# Side chains and strand pairing in a minibinder for a Marvinbryantia protein

The edge of a β-strand poses a particular chemical problem. Its backbone offers hydrogen bonds that many sequences could satisfy, so a binder must rely on side chains to distinguish one alignment from another and to cover the neighbouring surface. The site examined here, made largely of strands, belongs to the Tat pathway signal sequence domain protein of Marvinbryantia formatexigens DSM 14469. No binding was measured, and every structure and outcome described is a computed prediction.

Target sequence: MREWKKAGTAVLAAAALLTGSLPSAVSAGNISETEVPARTQIGVQAQYRESAAPETVYLVDVKWGEMQFTYTAAGVSVWNPATHAYEVKEESRWSGTGNTITVENHSNAEVTAVLSFEAAEGYSLTGTFDKAELRLPTAEGTDPDAPPTATTAFMLGGTLEAEADSFHTVGKITVAVK

Starting minibinder, 69 residues: QSSIAFNVGDNANVLAIRILKIGNKTLFIPIYKNKNGKIRYVIFPASSFKDGKFTKEALEKLKKLAKEQ

A model of the two together, with the target as the first chain:
């Protein structure tokens, strides 16, 4: 966990490179006189100018676990001599590890993350999130080590046909940050 | 507005993506675990992401980096 935070320092250096030159301040007007008035007094004029508002900087971390899931097919059928039929002993189910998504907001603005799942071609799987929309307030005024953070869990549903017993891609999750 | 996508079932090497946007410039910074288990990063321009996915070129670069130190 703390090891990926070390990459954050290099990210700040990259952010400085992306930030272009700030606009130059507008020069104050000069007083130009070609002739001194008969009186010895000179008017002093001043102008207030407001500096540009701070630029919005979005920095959002999207973290996910391994997203590895196991489909356990229905259990062994058991013959029922009273009905002359087989009965399924155990229901099919999904289990998973590393099935969370965490969003951290380091921006000086509010962000919203919207999550969705799309099954890969050839699969009729469903994917659900316990929260499909995560709203994160501005990081302004927060500790950099404790930014606004939100977490959601992802779960697969549906059935998987028999195939090689190995982890492989069955779909993708999209996180839209706005 | 920015979108990212990641695979369900085989994303073990990439742990996170940092999204940095200032004005109209966007960077995507995947955080990955190399062969030795060390946490590393690489900075990609927005052109390395199309429709929420890394381009083929970016994915190949990530695979090479994950197999190195």
């Amino acid at each position: 966990m703390r090891e990926w935070k070390k990459a954050g320092t290099a990210v700040l250096a990259a952010a400085a490179l992306l930030t272009g030159s700030l606009p130059s301040a507008v020069s104050a007007g000069n007083i130009s006189e070609t002739e001194v008035p008969a009186r010895t007094q000179i008017g002093v004029q001043a102008q207030y100018r407001e500096s540009a508002a701070p630029e919005t900087v979005y920095l959002v971390d999207v973290k996910w676990g391994e997203m590895q899931f196991t489909y356990t097919a229905a259990g062994v059928s058991v013959w029922n001599p009273a009905t002359h039929a087989y009965e399924v002993k155990e229901e099919s189910r999904w289990s998973g590890t590393g099935n969370t998504i965490t969003v951290e907001n380091h921006s000086n603005a509010e962000v919203t993350a919207v999550l969705s799942f799309e099954a890969a071609e050839g699969y009729s799987l469903t994917g659900t999130f316990d929260k499909a929309e995560l709203r994160l307030p501005t990081a302004e005024g927060t500790d950099p080590d404790a930014p606004p953070t939100a977490t959601t869990a992802f779960m697969l549903g549906g059935t998987l046909e028999a195939e090689a017993d190995s982890f492989h891609t069955v779909g993708k999750i999209t996180v839209a940050v706005k | 507005q920015s979108s990212i996508a990641f695979n369900v079932g085989d994303n073990a090497n990439v742990l996170a993506i940092r999204i940095l946007k200032i004005g109209n410039k966007t960077l995507f910074i995947p955080i990955y675990k190399n062969k030795n288990g060390k946490i590393r990063y690489v900075i990609f321009p927005a052109s390395s992401f199309k429709d929420g996915k890394f381009t083929k070129e970016a994915l190949e670069k990530l695979k090479k980096l994950a197999k190195e130190q």

In the starting model, the binder's first strand paired with the target from Val170 to Val177, and its second strand with the target from Tyr58 to Trp64. Its remaining strands lay against the target's N-terminal segment. A script chose the changes, all in the binder, and each variant was built on and compared with the best design so far.

## The margins of the paired strands

Provided p.Gly9Ser + p.Leu15Glu was present, the binder's hold on the target was predicted to stay about the same. Both positions engaged the target through the backbone, and the new residues kept their hydrogen bonds to target Met67 and Trp64, respectively. Such bonds need no particular side chain, which may explain the tolerance, although a few first-strand contacts disappeared. The starting design was retained.

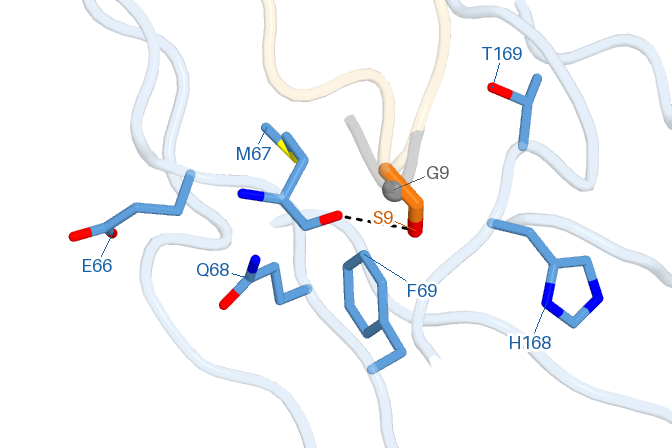
The p.Gly9Ser change near target Met67, Gln68 and Phe69, with the old side chain gray, the new one orange and target residues blue. Dashes in these pictures mark polar contacts in a single prediction; the text counts only contacts that most of the models share.

Predicted binding of the target after p.Arg18Met + p.Tyr41Asp deteriorated. Binder Arg18, in the second strand, had formed a salt bridge with target Asp61 and lain against target Val11 and Leu59. Uncharged methionine still reached Val11 and Asp61, but gave up the salt bridge and the Leu59 contact. In the fourth strand, the short aspartate only grazed target Ala7 and Ala10, which tyrosine had covered. Either loss could have mattered, and the pair was discarded.

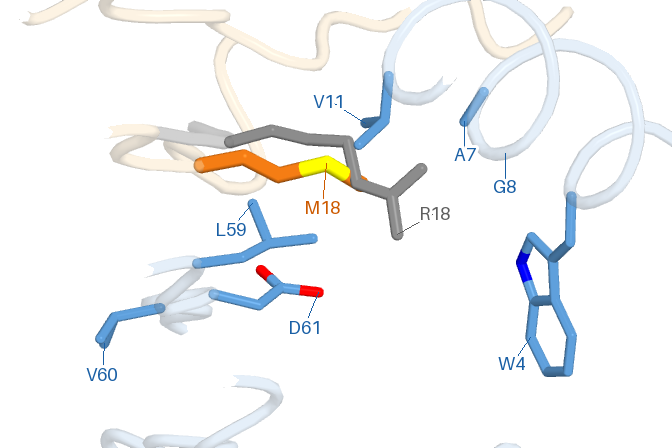
The p.Arg18Met change beside target Val11, Leu59 and Asp61.

## The first strand and its partner

Following p.Ser3Phe + p.Val8Ile, the binder was expected to bind the target more tightly. Serine had only skimmed the surface, whereas binder Phe3 rested against target Tyr58, Val177 and Lys178 and made a backbone hydrogen bond to Val177. Binder Val8 had sat among target Phe69, Phe117 and Phe154, bonded to Val170 and Gly171. Ile8 instead met target Trp64, Ile101, Ile173 and Val175, with its backbone bonded to Ile173.

The first strand had thus slid by about two residues along its partner, changing the register, or alignment, of the pairing. Isoleucine, which suits both strands and hydrophobic surroundings, now filled roughly the place that binder Phe6 had occupied. The predicted gain may have come from this whole rearrangement and could not be assigned to either change. Both were carried forward.

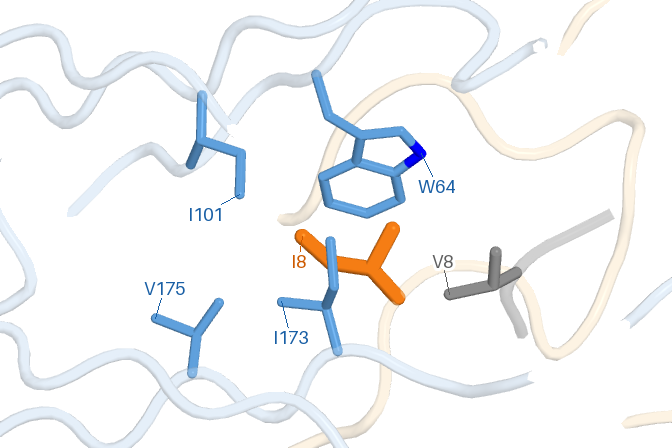
The p.Val8Ile change among target Trp64, Ile101, Ile173 and Val175, with the old binder laid onto the new pose.

With p.Phe3Leu + p.Ala16Thr, the modelled hold on the target loosened. Leucine stayed against target Val177 and Lys178 but lost the contact with Tyr58 and the backbone bond to Val177. Threonine touched target Lys63, as alanine had, yet the adjacent binder Leu15 lost its backbone bond to target Trp64. A branched side chain at position 16 may have disturbed that pairing, though its effect was not isolated. Neither change was kept.

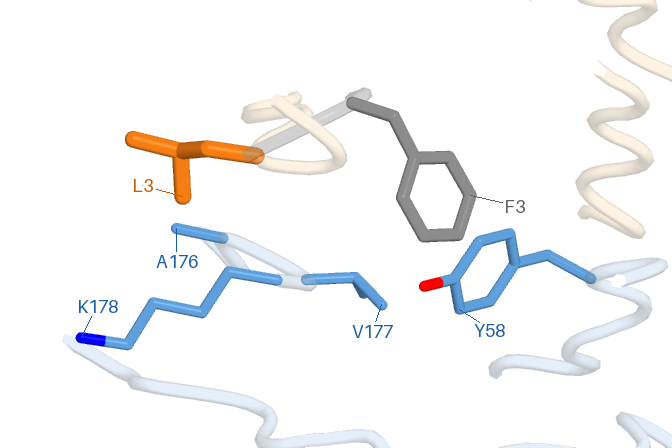
The p.Phe3Leu change near target Tyr58, Val177 and Lys178.

## The second strand and the flanking contacts

The p.Leu15Val + p.Ile39Phe variant showed essentially unchanged predicted binding. Valine preserved the backbone bond to target Trp64. In the fourth strand, phenylalanine settled against target Trp4, which isoleucine had scarcely reached. This extra aromatic contact brought no evident net benefit, and the best design so far stood.

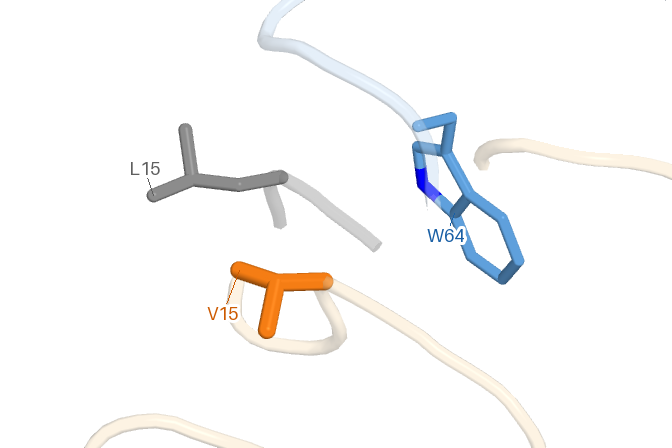
The p.Leu15Val change beside target Trp64.

The combination p.Leu15Phe + p.Tyr41Glu left the computed hold tighter than that of the best design so far. Binder Phe15 made the same backbone bond to target Trp64 as leucine, while Glu41 lost tyrosine's contact with target Ala7 and found no stable replacement. The contacts did not explain the improvement, although they suggested that a ring at position 41 was dispensable. Both changes were adopted.

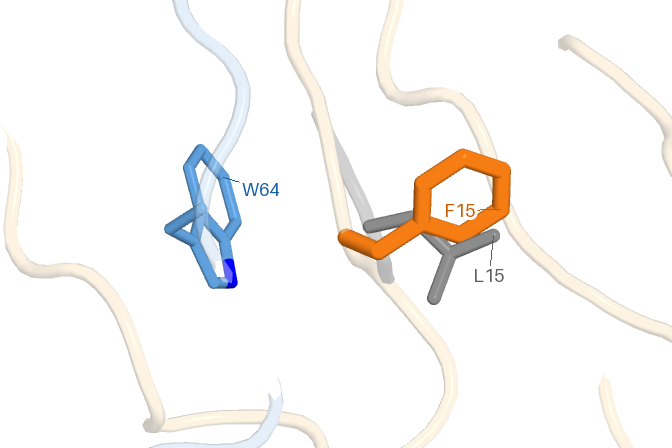
The p.Leu15Phe change beside target Trp64.

## The binder's N-terminus and the hydrophobic centre

Provided p.Ser2Asp + p.Phe3Ser was in place, the predicted hold remained much as before. Aspartate, like the serine it replaced, was only marginally in touch with the target's C-terminus. Binder Ser3 kept a contact with target Lys178 but lost those with Tyr58 and Val177, including the backbone bond. Elsewhere, binder Arg18 and Leu20 gained contacts with the target's N-terminal segment, perhaps in compensation. The ring at position 3 therefore appeared inessential in this setting, but the variant was not adopted.

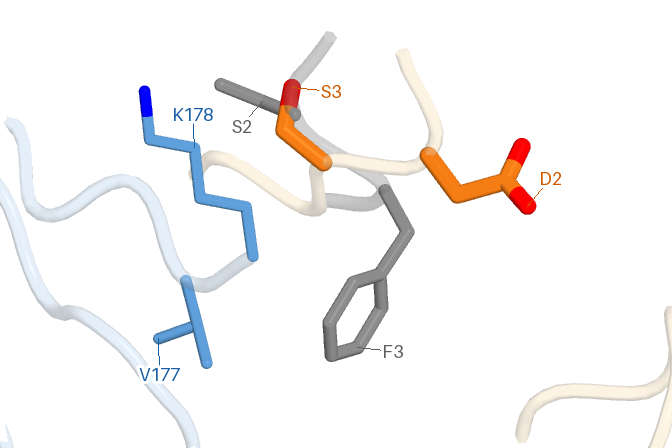
The p.Phe3Ser and p.Ser2Asp changes near target Val177 and Lys178, with the old binder laid onto the new pose.

Modelled binding after p.Ile4Gln + p.Ile8Val + p.Val14Ile + p.Phe15Ile declined. Polar Gln4 lost both the side-chain contact and the backbone bond that isoleucine had made with target Val177. Val8, one carbon shorter than isoleucine, retained target Trp64 and Ile173 but no longer reached Ile101 or Val175. Binder positions 14 and 15 kept their interactions with target Trp64. Thinner hydrophobic coverage along the first strand was a plausible cause, and the set was rejected.

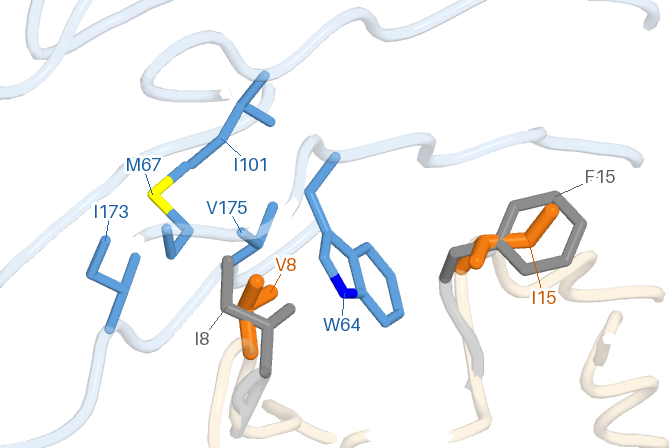
The p.Ile8Val and p.Phe15Ile changes around target Trp64, Ile101, Ile173 and Val175.

Following p.Ala5Val + p.Ala16Gly, the binder was predicted to bind less tightly. Valine met target Ala176 just as alanine had. Glycine, however, removed the methyl group that had rested on target Lys63, and its flexibility generally makes strands less stable. This pointed to position 16, without excluding a cost at position 5. Both alanines were retained.

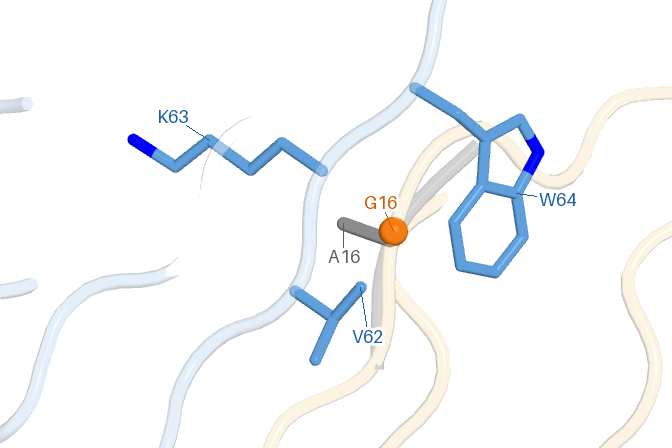
The p.Ala16Gly change opposite target Val62, Lys63 and Trp64.

With p.Ile8Val + p.Ile19Val, the computed hold weakened. Binder Val8 again fell short of target Ile101 and Val175, while Val19 maintained the backbone bond to target Val60. The recurring loss suggested that isoleucine's extra carbon helped to fill the hydrophobic site at position 8, though the change at 19 might also have contributed. The pair was set aside.

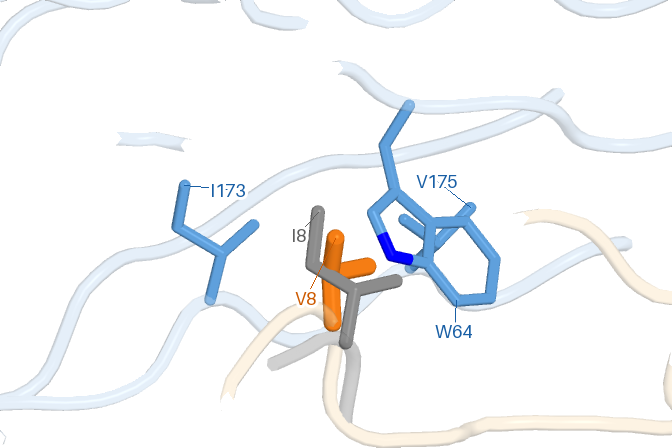
The p.Ile8Val change near target Trp64, Ile173 and Val175, with the old binder laid onto the new pose.

## The surface from target Tyr58 to Trp64

The p.Phe15Tyr + p.Ile19Val variant showed reduced predicted binding. One change added a hydroxyl group and the other removed a carbon, yet the backbone bonds to target Trp64 and Val60 both survived. The contacts offered no explanation. Since valine at binder position 19 had also featured in the preceding variant, it could have been a shared liability. Neither change went forward.

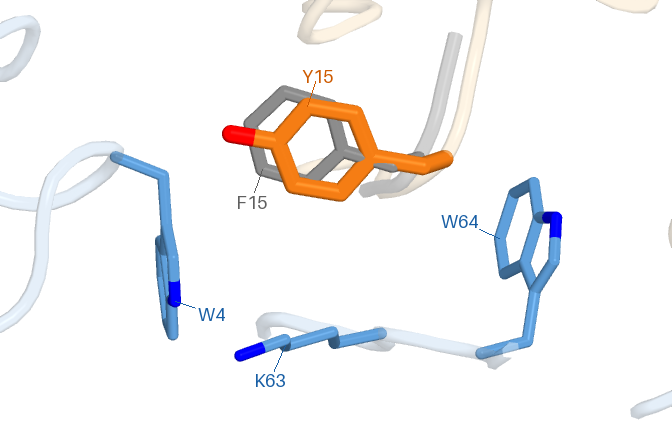
The p.Phe15Tyr change near target Trp4, Lys63 and Trp64, with the old binder laid onto the new pose.

The combination p.Ala16Leu + p.Arg18Tyr left the expected hold far looser, and the complex could not be modelled reliably. Previously, binder Ala16 had fitted against target Lys63, and Arg18 had covered target Leu59 while pairing with Asp61. Tyrosine could not supply the positive charge, and leucine may have crowded the adjoining surface. These remained inferences in the absence of a dependable structure, and the variant was dropped.

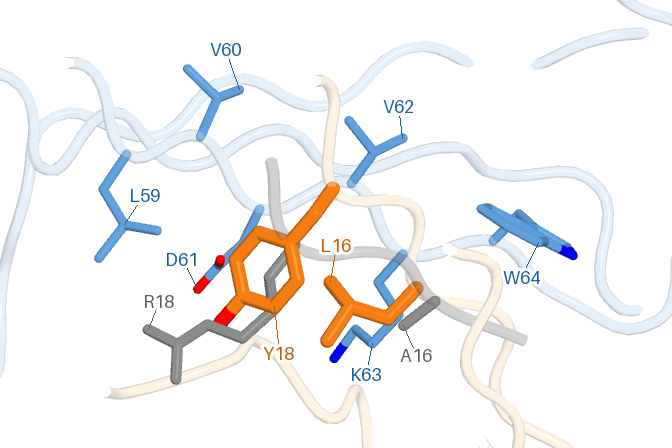
The p.Arg18Tyr and p.Ala16Leu changes near target Leu59, Asp61 and Lys63, with the variant laid onto the earlier design's pose.

## Side chains across both paired strands

Provided p.Ile4Met + p.Phe15Tyr was present, the hold was predicted to loosen. Methionine kept the backbone bond to target Val177 but lost isoleucine's side-chain contact with it, possibly because a flexible, unbranched chain fitted less snugly. Tyr15 again preserved the bond to target Trp64, and a cost from its hydroxyl could not be excluded. New contacts from binder Arg18 and Leu20 to the target's N-terminal segment did not offset the decline, so the changes were discarded.

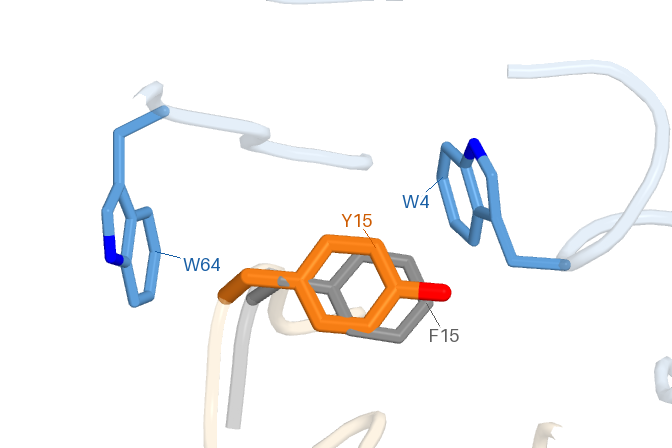
The p.Phe15Tyr change near target Trp4 and Trp64, with the old binder laid onto the new pose.

Predicted binding after p.Phe3Ser + p.Phe6Glu + p.Ile19Lys + p.Ile22Ser deteriorated sharply, and no trustworthy arrangement of the complex emerged. Binder Phe6 had lain against target Val62, Trp64 and Val175, a hydrophobic setting poorly suited to glutamate. Lysine introduced another charge where binder Ile19 had paired with target Val60, and serine removed the bulk with which Ile22 had met target Glu55 and Val57. Because serine at position 3 had been tolerated earlier, the other changes were likelier causes. None was kept.

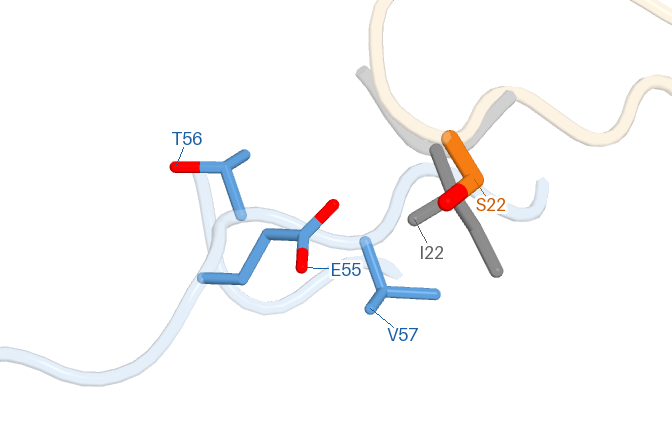
The p.Ile22Ser change near target Glu55, Thr56 and Val57, with the variant laid onto the earlier design's pose.

Following p.Phe3Glu + p.Ile8Leu + p.Phe15Trp + p.Lys21Ser, the binder was expected to bind far less tightly. The pose shifted, and the first strand returned to about its starting register. Binder Glu3 met target Thr174 and Ala176 in place of Tyr58, Val177 and Lys178. Leu8 exchanged its backbone bond to target Ile173 for one to Gly171 and moved among target Met67, Phe117, Phe154 and Leu156. Trp15 added a contact with target Lys63, and Ser21 preserved lysine's interactions with target Tyr58.

Although Leu8 found ample hydrophobic company, the result suggested that the alignment of the strand mattered more. Which change had displaced it remained unknown, and the variant was rejected.

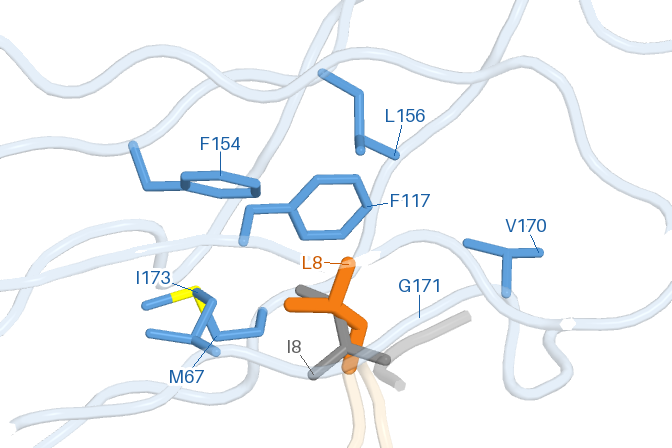
The p.Ile8Leu change among target Met67, Phe117, Phe154, Leu156 and Ile173.

## The surface from target Lys172 to Lys178

With p.Ser2Pro + p.Asn7His + p.Thr26Ile + p.Phe49Ile, the predicted hold tightened. Proline rested on target Ala176, which serine had only brushed. Histidine retained asparagine's hydrogen bond to target Thr174 and also laid its ring against Thr174 and Lys172, plausibly adding coverage without sacrificing a polar interaction. Binder positions 26 and 49 had no persistent target contact before or after, although they might have influenced the fold. All four changes were carried forward, with their individual contributions unresolved.

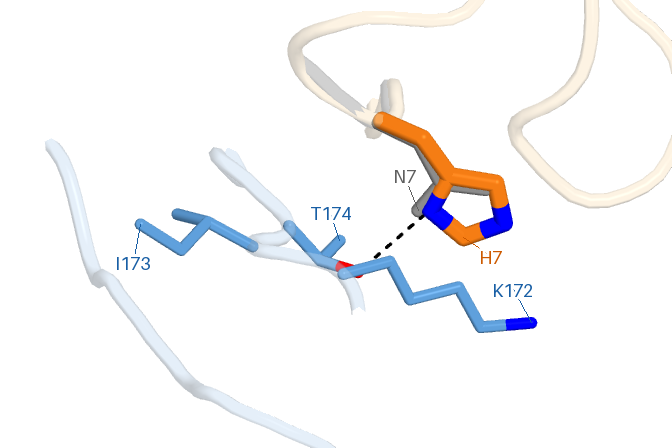
The p.Asn7His change beside target Lys172, Ile173 and Thr174.

The p.Gln1Asn + p.Ile4Gly + p.Phe6Leu + p.Lys21Gly variant showed poorer modelled binding. Binder position 1 remained peripheral, but Gly4 lost isoleucine's grip on target Val177, backbone bond included. Leu6 kept its backbone bond to target Val175 while losing the ring's contacts with Val62, Trp64 and Val175. Gly21 likewise stayed bonded to target Tyr58 without a side chain to lay against it. Backbone pairing apparently could not make up for the missing side-chain contacts, and the set was discarded.

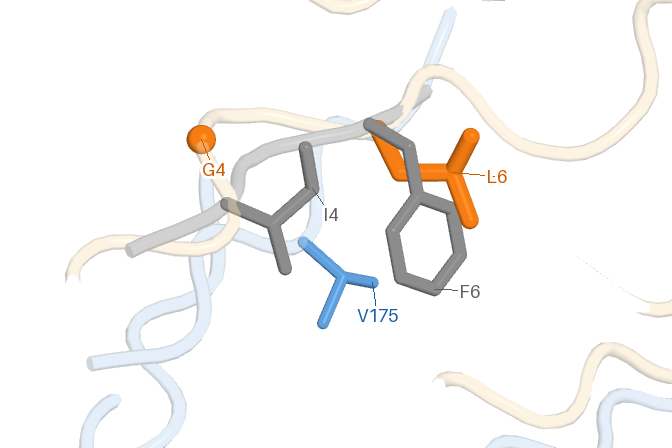
The p.Phe6Leu and p.Ile4Gly changes near target Val175, with the old binder laid onto the new pose.

The combination p.Phe3Leu + p.Ile17Val left the computed hold about as it was. This time binder Leu3 reproduced phenylalanine's contacts with target Tyr58, Val177 and Lys178, including the backbone bond. Val17 still paired with target Val62 and touched Trp64, while minor contacts elsewhere came and went. The tolerance of leucine here made p.Ala16Thr the likelier cause of the earlier decline, though the background had since changed. The best design so far was retained.

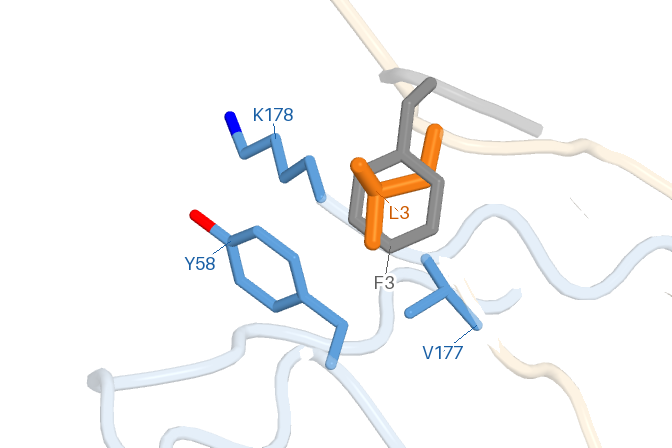
The p.Phe3Leu change near target Tyr58, Val177 and Lys178, with the old binder laid onto the new pose.

## What the target asks of a binder

The best design overall carried p.Ser2Pro + p.Ser3Phe + p.Asn7His + p.Val8Ile + p.Leu15Phe + p.Thr26Ile + p.Tyr41Glu + p.Phe49Ile. It was predicted to bind far better than the starting design, and its interface was modelled with confidence.

Final sequence: QPFIAFHIGDNANVFAIRILKIGNKILFIPIYKNKNGKIREVIFPASSIKDGKFTKEALEKLKKLAKEQ

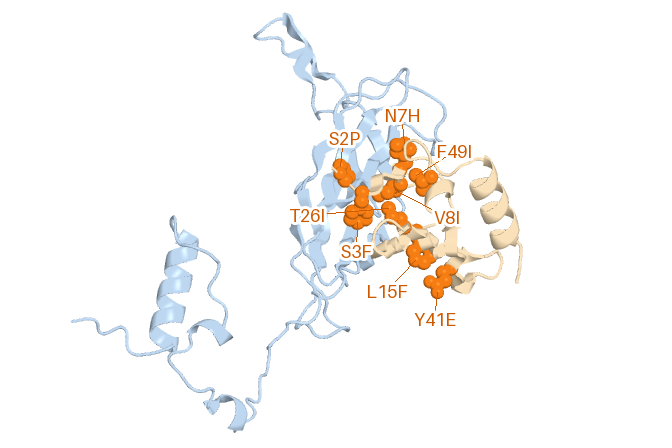
The final complex, with the target pale blue, the binder pale orange and side chains that differ from the start shown as orange spheres.

The predictions favored paired strands with well-fitted hydrophobic side chains. In the preferred register, binder Ile4 met target Val177, the Phe6 ring covered target Val62, Trp64 and Val175, and Ile8 reached target Ile101 and Ile173. Along the other strand, they favored a small alanine at binder position 16 against target Lys63, a positive Arg18 opposite target Asp61, and isoleucine at binder positions 19 and 22. Binder Pro2, His7 and Phe15 each arrived with a predicted improvement, whereas positions 3 and 17 tolerated some variation and position 41 needed no target contact.

Because changes always came in groups, these preferences remained inferences. On that basis, the predictions argued against smaller or polar side chains at binder positions 4, 6 and 8, glycine within the paired strands, added bulk at position 16, removal of the charge at position 18, and combinations that let the first strand slip back to its starting register.